# Shaping a minibinder interface on ribonuclease VapC

Target, ribonuclease VapC from Actinomycetes: MTLVDVGVWLAAVWGKHQHHEVAATWIDEHPGNLLFCRVTQTGLLRLLSNPSVMGSDVVTRSGAWRVFDQLLEDERISWVDEPMELEGVFRAVSAREDNSHKLWTDDYLAAFAQTASVELATLDRKLAARYPSVQVVTLGTGAH

Starting minibinder, 83 residues: DKNEEELPGIMIFRRRIEEEDGIRRPFAILDPKTGEMHYFEVTLSFEEAKNYKATVVKDKDGNIRLRITTPKGTSYAKRTKKQ

Modelled complex:
């Protein structure tokens, strides 16, 4: 079972994404279940409807829901609720003495994956080192 | 092709169907301008499935097509109904 980061979902569904083929192939060939949580669901919906991200490919919010619903027609893909004891783990990974305001979502997903005992798949090469208690699967992006 | 415009698109690999000597690869394409879903399918050998490219195009008549490129050449996915 693998919690999939928003960046992987976006790459998988957007044919102009730099890492589209890597992400789409990885999802297609994955042998286990692929998970959304509320944060990754809303993250994907937001990015698909953001013209600064998508440019001319931006969709309406209804269109973003159609993308999500199409993904969930794959029986391996499901949305899962927050595990009961998430907050304790989330506080432990995020209550730091810095002001790194961009880490909140990463900390949350890492805490989710740790608490639920699932893998976390990402395109971000920094996550594995940042969260050593989480089994992070970093997708290969090849030479640039 | 010369008369085809490559389009940006939202392209979802739907769950593949394994066959004896290859796969059937269904696709769902969302047209961001209209919100319409278009469905296509291609049959690929196991070797082709490892090394192909899918490109959304619009032909001279305005029809959305899905162009499939393999090392052996270019073909077009068959339009299908939602499964």
């Amino acid at each position: 079972m693998t919690l999939v980061d928003v960046g992987v979902w976006l790459a998988a569904v957007w044919g102009k994404h730099q890492h589209h083929e890597v992400a789409a192939t990885w999802i297609d060939e994955h042998p286990g279940n692929l998970l959304f949580c509320r944060v990754t669901q809303t993250g994907l919906l937001r990015l698909l409807s953001n013209p600064s991200v998508m440019g001319s490919d931006v969709v309406t919010r209804s269109g973003a829901w159609r993308v999500f619903d199409q993904l969930l027609e794959d029986e391996r893909i499901s949305w899962v609720d927050e595990p009961m004891e998430l907050e304790g783990v989330f506080r432990a990974v995020s209550a730091r003495e810095d002001n790194s305001h961009k880490l909140w979502t990463d900390d949350y997903l890492a805490a989710f994956a740790q608490t639920a005992s699932v893998e976390l798949a990402t395109l971000d090469r920094k996550l594995a080192a940042r969260y050593p208690s989480v089994q992070v699967v970093t997708l290969g992006t090849g030479a640039h | 092709d010369k008369n085809e415009e490559e389009l940006p698109g939202i392209m979802i690999f739907r769950r593949r169907i394994e066959e004896e000597d290859g796969i059937r690869r269904p696709f769902a394409i969302l047209d961001p301008k209209t919100g319409e879903m278009h469905y296509f399918e291609v049959t690929l050998s196991f070797e082709e499935a490892k090394n192909y490219k899918a490109t959304v195009v619009k032909d001279k008549d305005g029809n959305i097509r899905l162009r499939i490129t393999t090392p052996k050449g270019t073909s077009y996915a068959k339009r299908t109904k939602k499964q």

The site on the target combines a loop at Trp14, Gly15 and Lys16, nonpolar residues such as Val13, Val59 and Val67, and acidic ones including Asp28, Glu73 and Asp74. The binder meets it mainly through a loop at positions 8 to 10 and its first two strands.

All structures and binding outcomes here come from prediction, not measurement. Each mutant changes the binder and is compared with the current lead, the best design up to that point.

## The first two strands and their surroundings

The first mutant has leucine in place of Phe13 and asparagine in place of Arg25, and is disfavored by the calculation. Position 13 trades the target's Ala24 for Leu71, while position 25 gives up a salt bridge to target Asp28. The binder's Ile10 and Ile12 also lose nonpolar contacts. Either the lost charge pair or the looser packing could be responsible.

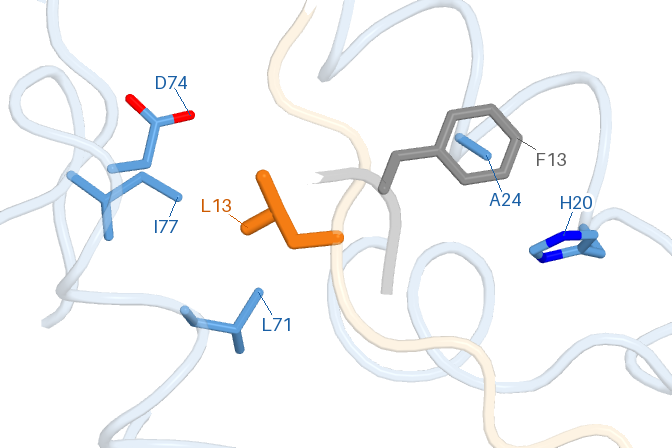
Leucine in place of Phe13 near target His20, Ala24 and Leu71, with the old side chain gray, the new one orange and target residues blue. Throughout, dashed lines are the polar contacts of just the one model drawn; the discussion ignores those that don't recur across predictions.

With phenylalanine in place of Arg16 and leucine in place of Ala28, the design is strongly disfavored. In the current lead, Arg16 pairs with target Asp28 and the small Ala28 rests against target Gln70. The mutant cannot be placed reliably on the target, so lost charge and added bulk are only candidate explanations.

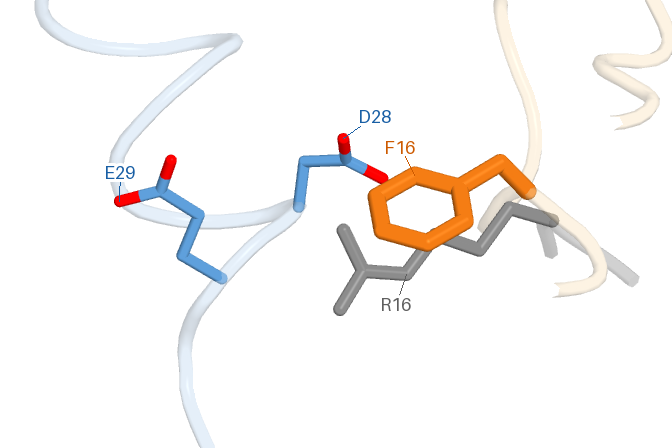
Phenylalanine in place of Arg16, with target Asp28 and Glu29.

Glutamine in place of Ala28, together with tyrosine in place of Lys53, is also heavily disfavored. Ala28 normally meets target Gln70, and Lys53, on the fourth strand, only grazes target Glu21. Again there is no trustworthy model of the complex. Crowding at binder position 28 would fit both this mutant and the previous one, but neither tests it alone.

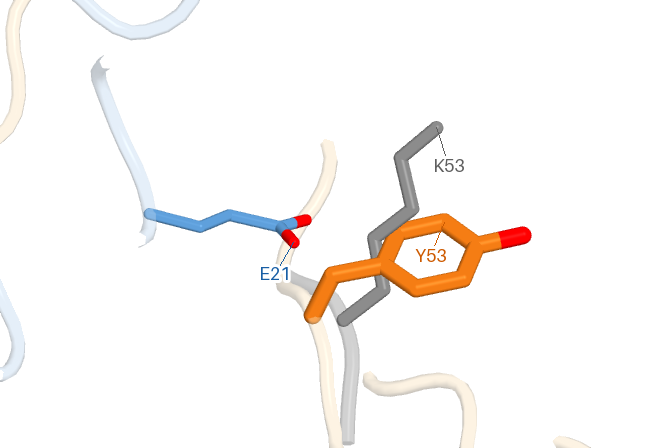
Tyrosine in place of Lys53, laid onto the current lead's pose beside target Glu21.

Asparagine in place of Lys53, by itself, is disfavored. Both side chains merely brush target Glu21, so the local contacts explain little. Elsewhere, the binder loses hydrogen bonds to the backbone of target Gly15 and Asp28, and a salt bridge to target Glu73. Lysine may offer some longer-range attraction to this acidic surface.

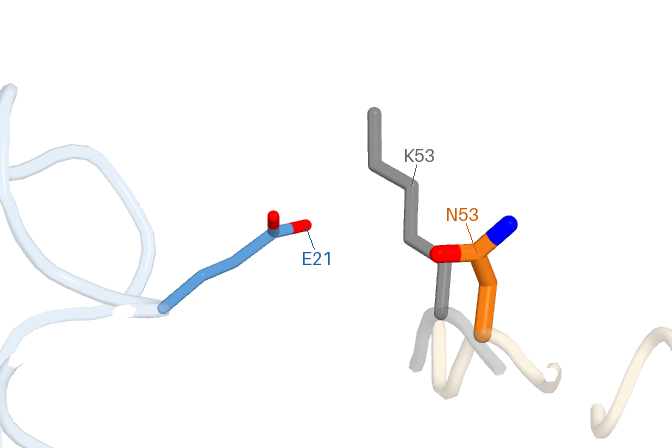
Asparagine in place of Lys53, with target Glu21.

## The loop leading into the first strand

Putting valine in place of Gly9 gives a mutant that the calculation disfavors. Glycine's backbone hydrogen bond to target Gly15 disappears, and valine offers only a glancing contact with target Asp57. Glycine can adopt backbone angles that a branched residue resists, which may be what this loop needs.

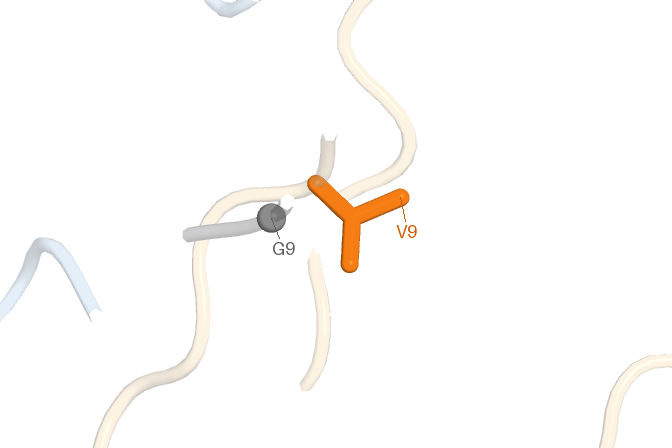
Valine in place of Gly9, with no target residue near enough to draw.

Glutamine in place of Ile10 is favored by the calculation and becomes the current lead. Isoleucine lies against target Val13 and Val67, whereas glutamine hydrogen-bonds through its backbone to target Gly15. The binder shifts: its Pro8 gains backbone bonds to target Gly15 and Lys16, while its Gly9 and Met11 lose theirs.

In the new arrangement, binder Met11 lies against target Val13, Trp14 and Met54, and binder Phe13 sits among target Val13, Val67, Gln70 and Leu71. The gain plausibly comes from this reseating more than from any contact of the glutamine amide.

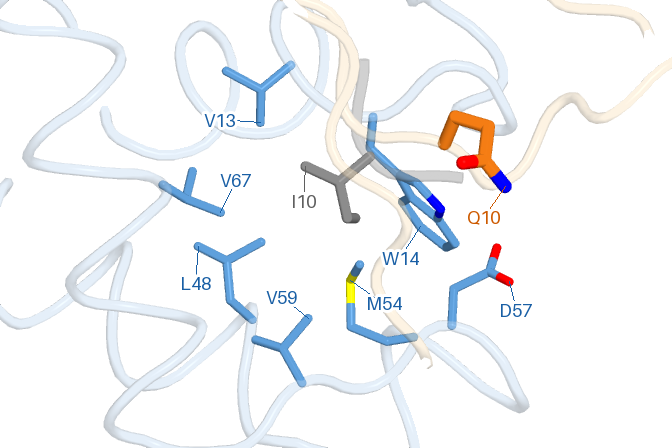
Glutamine in place of Ile10, with target residues including Val13, Trp14 and Val67.

## The loop and the strands' polar contacts

Tyrosine in place of Arg14 plus leucine in place of Tyr52 is strongly disfavored. Since the shift, Arg14 has a hydrogen bond to target His20 and a salt bridge to target Asp28, which also hydrogen-bonds with the binder's loop residue Tyr52. The mutant has no dependable placement, perhaps because it takes these partners from the same carboxylate at once.

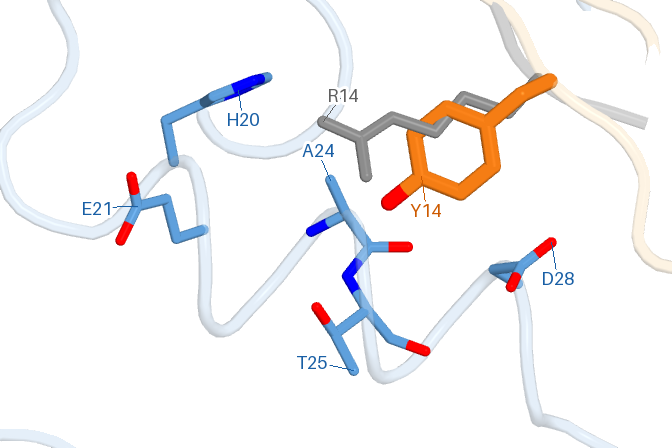
Tyrosine in place of Arg14, near target His20, Glu21 and Asp28.

For lysine in place of Gly9, the calculation is sharply unfavorable. Glycine sits lightly by target Trp14, Lys16 and Asp57. The new lysine leans on target Lys16, and binder Pro8 loses both its contact with that residue and its backbone bonds to the target loop. Taken with the valine result, this suggests that position 9 accommodates a side chain poorly.

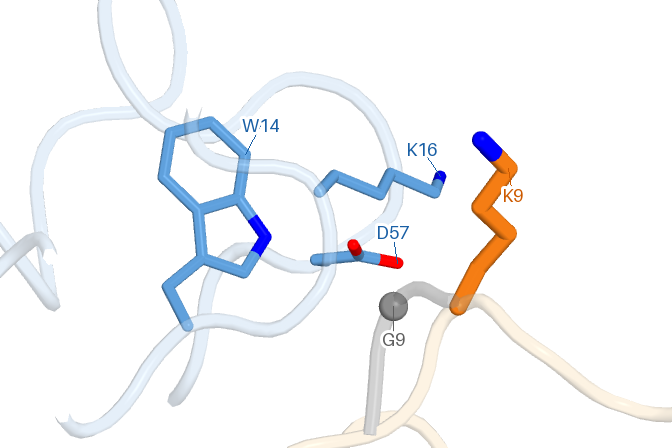
Lysine in place of Gly9, with target Trp14, Lys16 and Asp57.

The next mutant carries asparagine in place of Gln10 and tryptophan in place of Met11, and is disfavored by a wide margin. Binder positions 8 and 10 lose their backbone bonds to the target loop. Tryptophan makes a backbone bond to target Val13 and lies against Gly15, without methionine's hold on target Trp14 and Met54. The indole may be too large, although the shorter residue at position 10 could also matter.

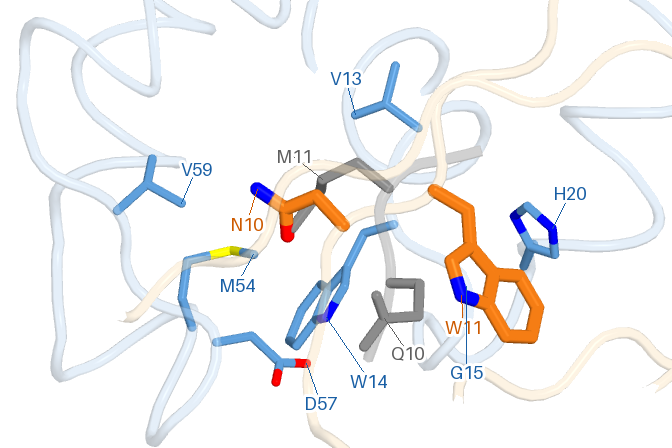
Tryptophan in place of Met11 and asparagine in place of Gln10, near target Val13, Trp14, Gly15 and Met54.

Asparagine in place of Arg15 is strongly disfavored as a single change. Arginine extends along target Glu73 and Asp74 and hydrogen-bonds to the Glu73 backbone, while asparagine scarcely reaches target Asp28 and Asp74. Binder Gln10 also lets go of target Gly15. Length and positive charge probably both help at this acidic patch.

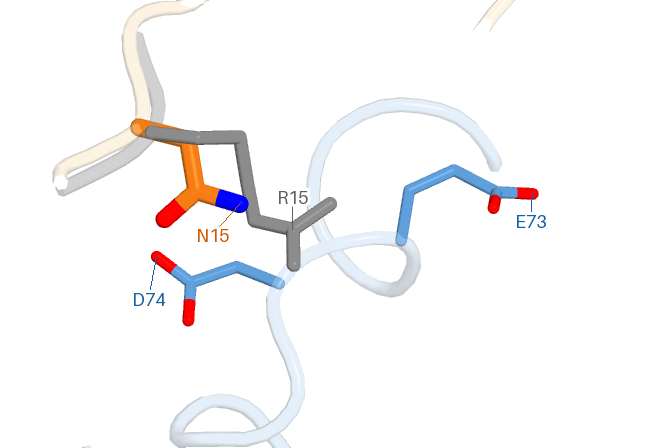
Asparagine in place of Arg15, with target Glu73 and Asp74.

## The nonpolar patch and its acidic rim

Combining asparagine in place of Phe13 with lysine in place of Arg25 leaves the design heavily disfavored. Phe13 covers the largely nonpolar surface around target Val67 and Leu71, and Arg25 forms salt bridges with target Asp28 and Glu29. No reliable complex is predicted for the mutant. Because lysine keeps the charge, the lost ring is the likelier cause, but the effects are not separated.

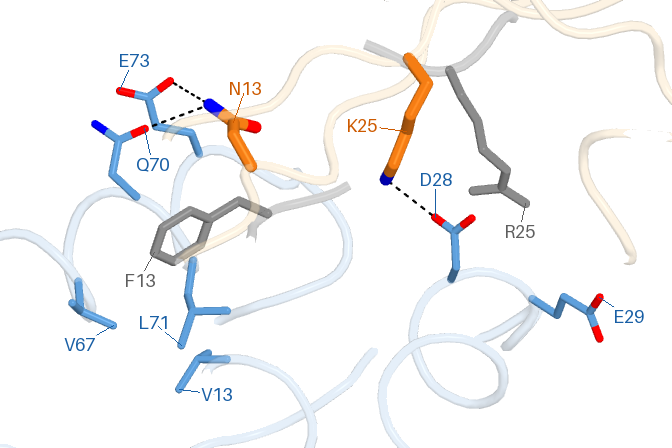
Asparagine in place of Phe13 and lysine in place of Arg25, near target Val13, Asp28, Glu29, Val67 and Leu71.

Asparagine in place of Ala28 with phenylalanine in place of Tyr52 comes out about even, so the current lead stays. Position 28 eases away from target Gln70, and position 52 loses its hydrogen bond to target Asp28. The binder loop's backbone bonds also go, while binder Arg14 gains a salt bridge to target Glu21 and binder Leu30 meets target Arg66. These gains may offset the losses, a warning against judging a design by its loop bonds alone.

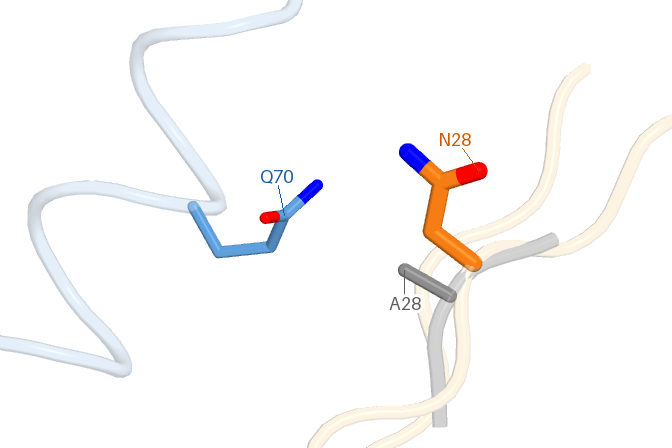
Asparagine in place of Ala28, with target Gln70.

With aspartate in place of Glu4 and phenylalanine in place of Met11, the mutant is favored, and both changes carry forward. Position 4 has no lasting contact with the target in either form. Phenylalanine keeps methionine's target partners, Val13, Trp14 and Met54, and adds Leu48, Val59 and Val67. Fuller packing of this hydrophobic cluster is the natural reading, though the phenylalanine is never tested alone.

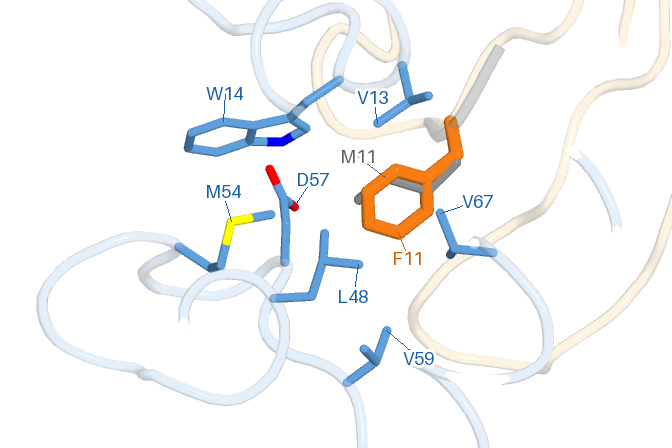
Phenylalanine in place of Met11, among target Val13, Trp14, Leu48, Met54, Val59 and Val67.

Tyrosine in place of Arg25 and tyrosine in place of Leu30, both on the second strand, are together favored by the calculation and join the current lead. Tyr30 settles against target Arg66 and Val67, which leucine only skims. Tyr25 surrenders the salt bridge to target Asp28, but binder Arg15 gains salt bridges to target Asp74 and Glu75, despite nearing the like-charged target Arg76. The broader ring at position 30 and the new charge pairs may outweigh the loss.

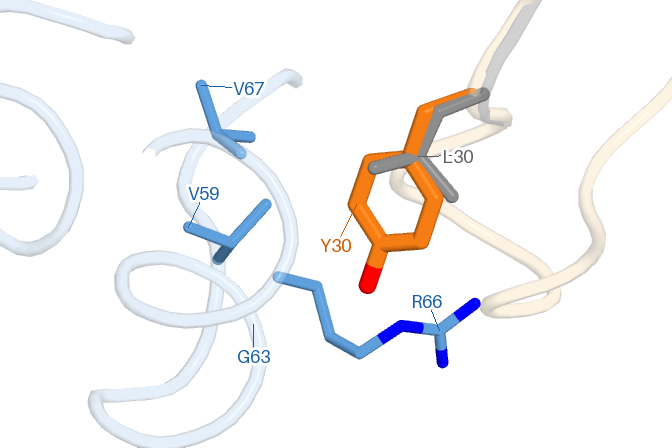
Tyrosine in place of Leu30, with target Val59, Gly63, Arg66 and Val67.

A mutant with tryptophan in place of Phe13 and glutamine in place of Arg15 is strongly disfavored. Tryptophan retains target Val67, Gln70 and Leu71 but loses Val13. Glutamine still touches target Asp74 and bonds to the backbone of target Glu73, yet being neutral it cannot keep the salt bridges. Poorer ring fit, lost charge or both could explain the drop.

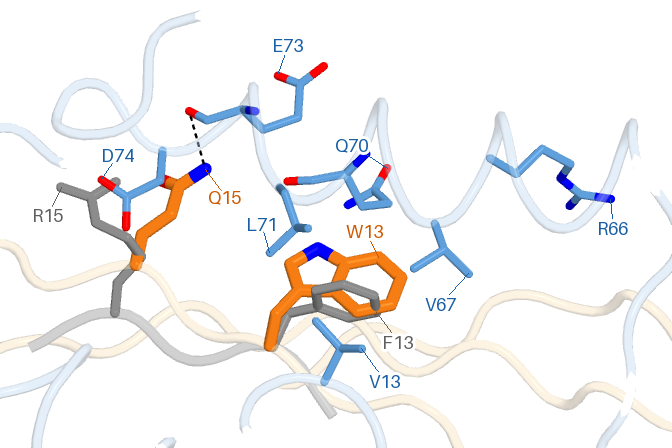
Tryptophan in place of Phe13 and glutamine in place of Arg15, near target Val13, Val67, Leu71, Glu73 and Asp74.

Glutamate in place of Phe13 alongside glutamine in place of Arg16 is steeply disfavored too. In the current lead, Phe13 covers nonpolar surface and Arg16 lies along target Asp28 and Glu29. The mutant's placement is too uncertain to read contacts from. Burying a carboxylate is generally costly, and both changes make the binder more negative opposite an acidic site.

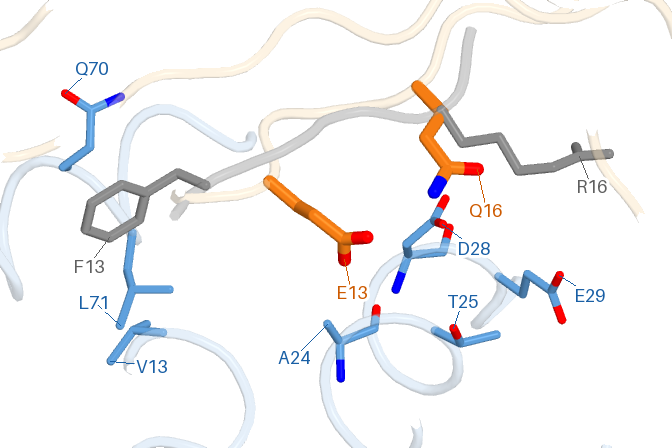
Glutamate in place of Phe13 and glutamine in place of Arg16, laid onto the current lead's pose near target Val13, Asp28, Glu29 and Leu71.

## The interface as a whole

The best design overall carries Asp4, Gln10, Phe11, Tyr25 and Tyr30. The calculation favors it greatly over the starting binder, and its interface is predicted with confidence.

Its sequence: DKNDEELPGQFIFRRRIEEEDGIRYPFAIYDPKTGEMHYFEVTLSFEEAKNYKATVVKDKDGNIRLRITTPKGTSYAKRTKKQ

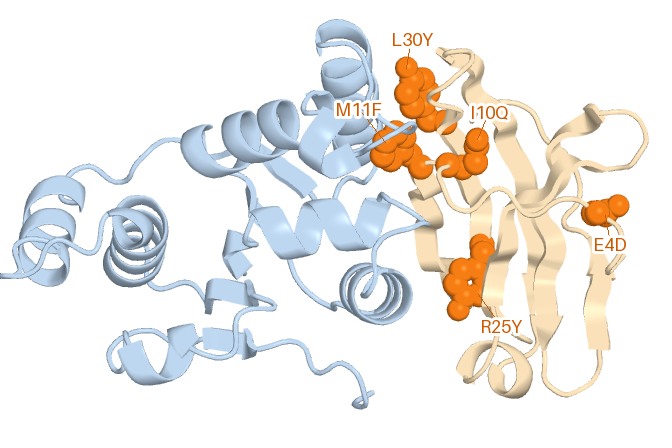
The final complex, with the target pale blue, the binder pale orange and the side chains that differ from the start as orange spheres.

The predictions favor a binder that covers the target's nonpolar patch with aromatic rings: phenylalanine at position 11 toward target Trp14, Leu48 and Met54, phenylalanine at 13 toward target Val13 and Leu71, and tyrosine at 30 against target Arg66 and Val67. They also favor a Pro8, Gly9, Gln10 loop that pairs backbone to backbone with target Gly15 and Lys16. At the acidic rim they prefer arginine at binder positions 14 to 16, most clearly at 15, which faces target Asp74 and Glu75. The charge at binder position 25 can be spared, at least alongside Tyr30.

Single changes argue against replacing the binder's Gly9, or putting asparagine in place of its Arg15 or Lys53. Paired changes, which are weaker evidence, argue against tryptophan at binder position 11 or 13, a polar or acidic residue at 13, and leucine or glutamine at 28.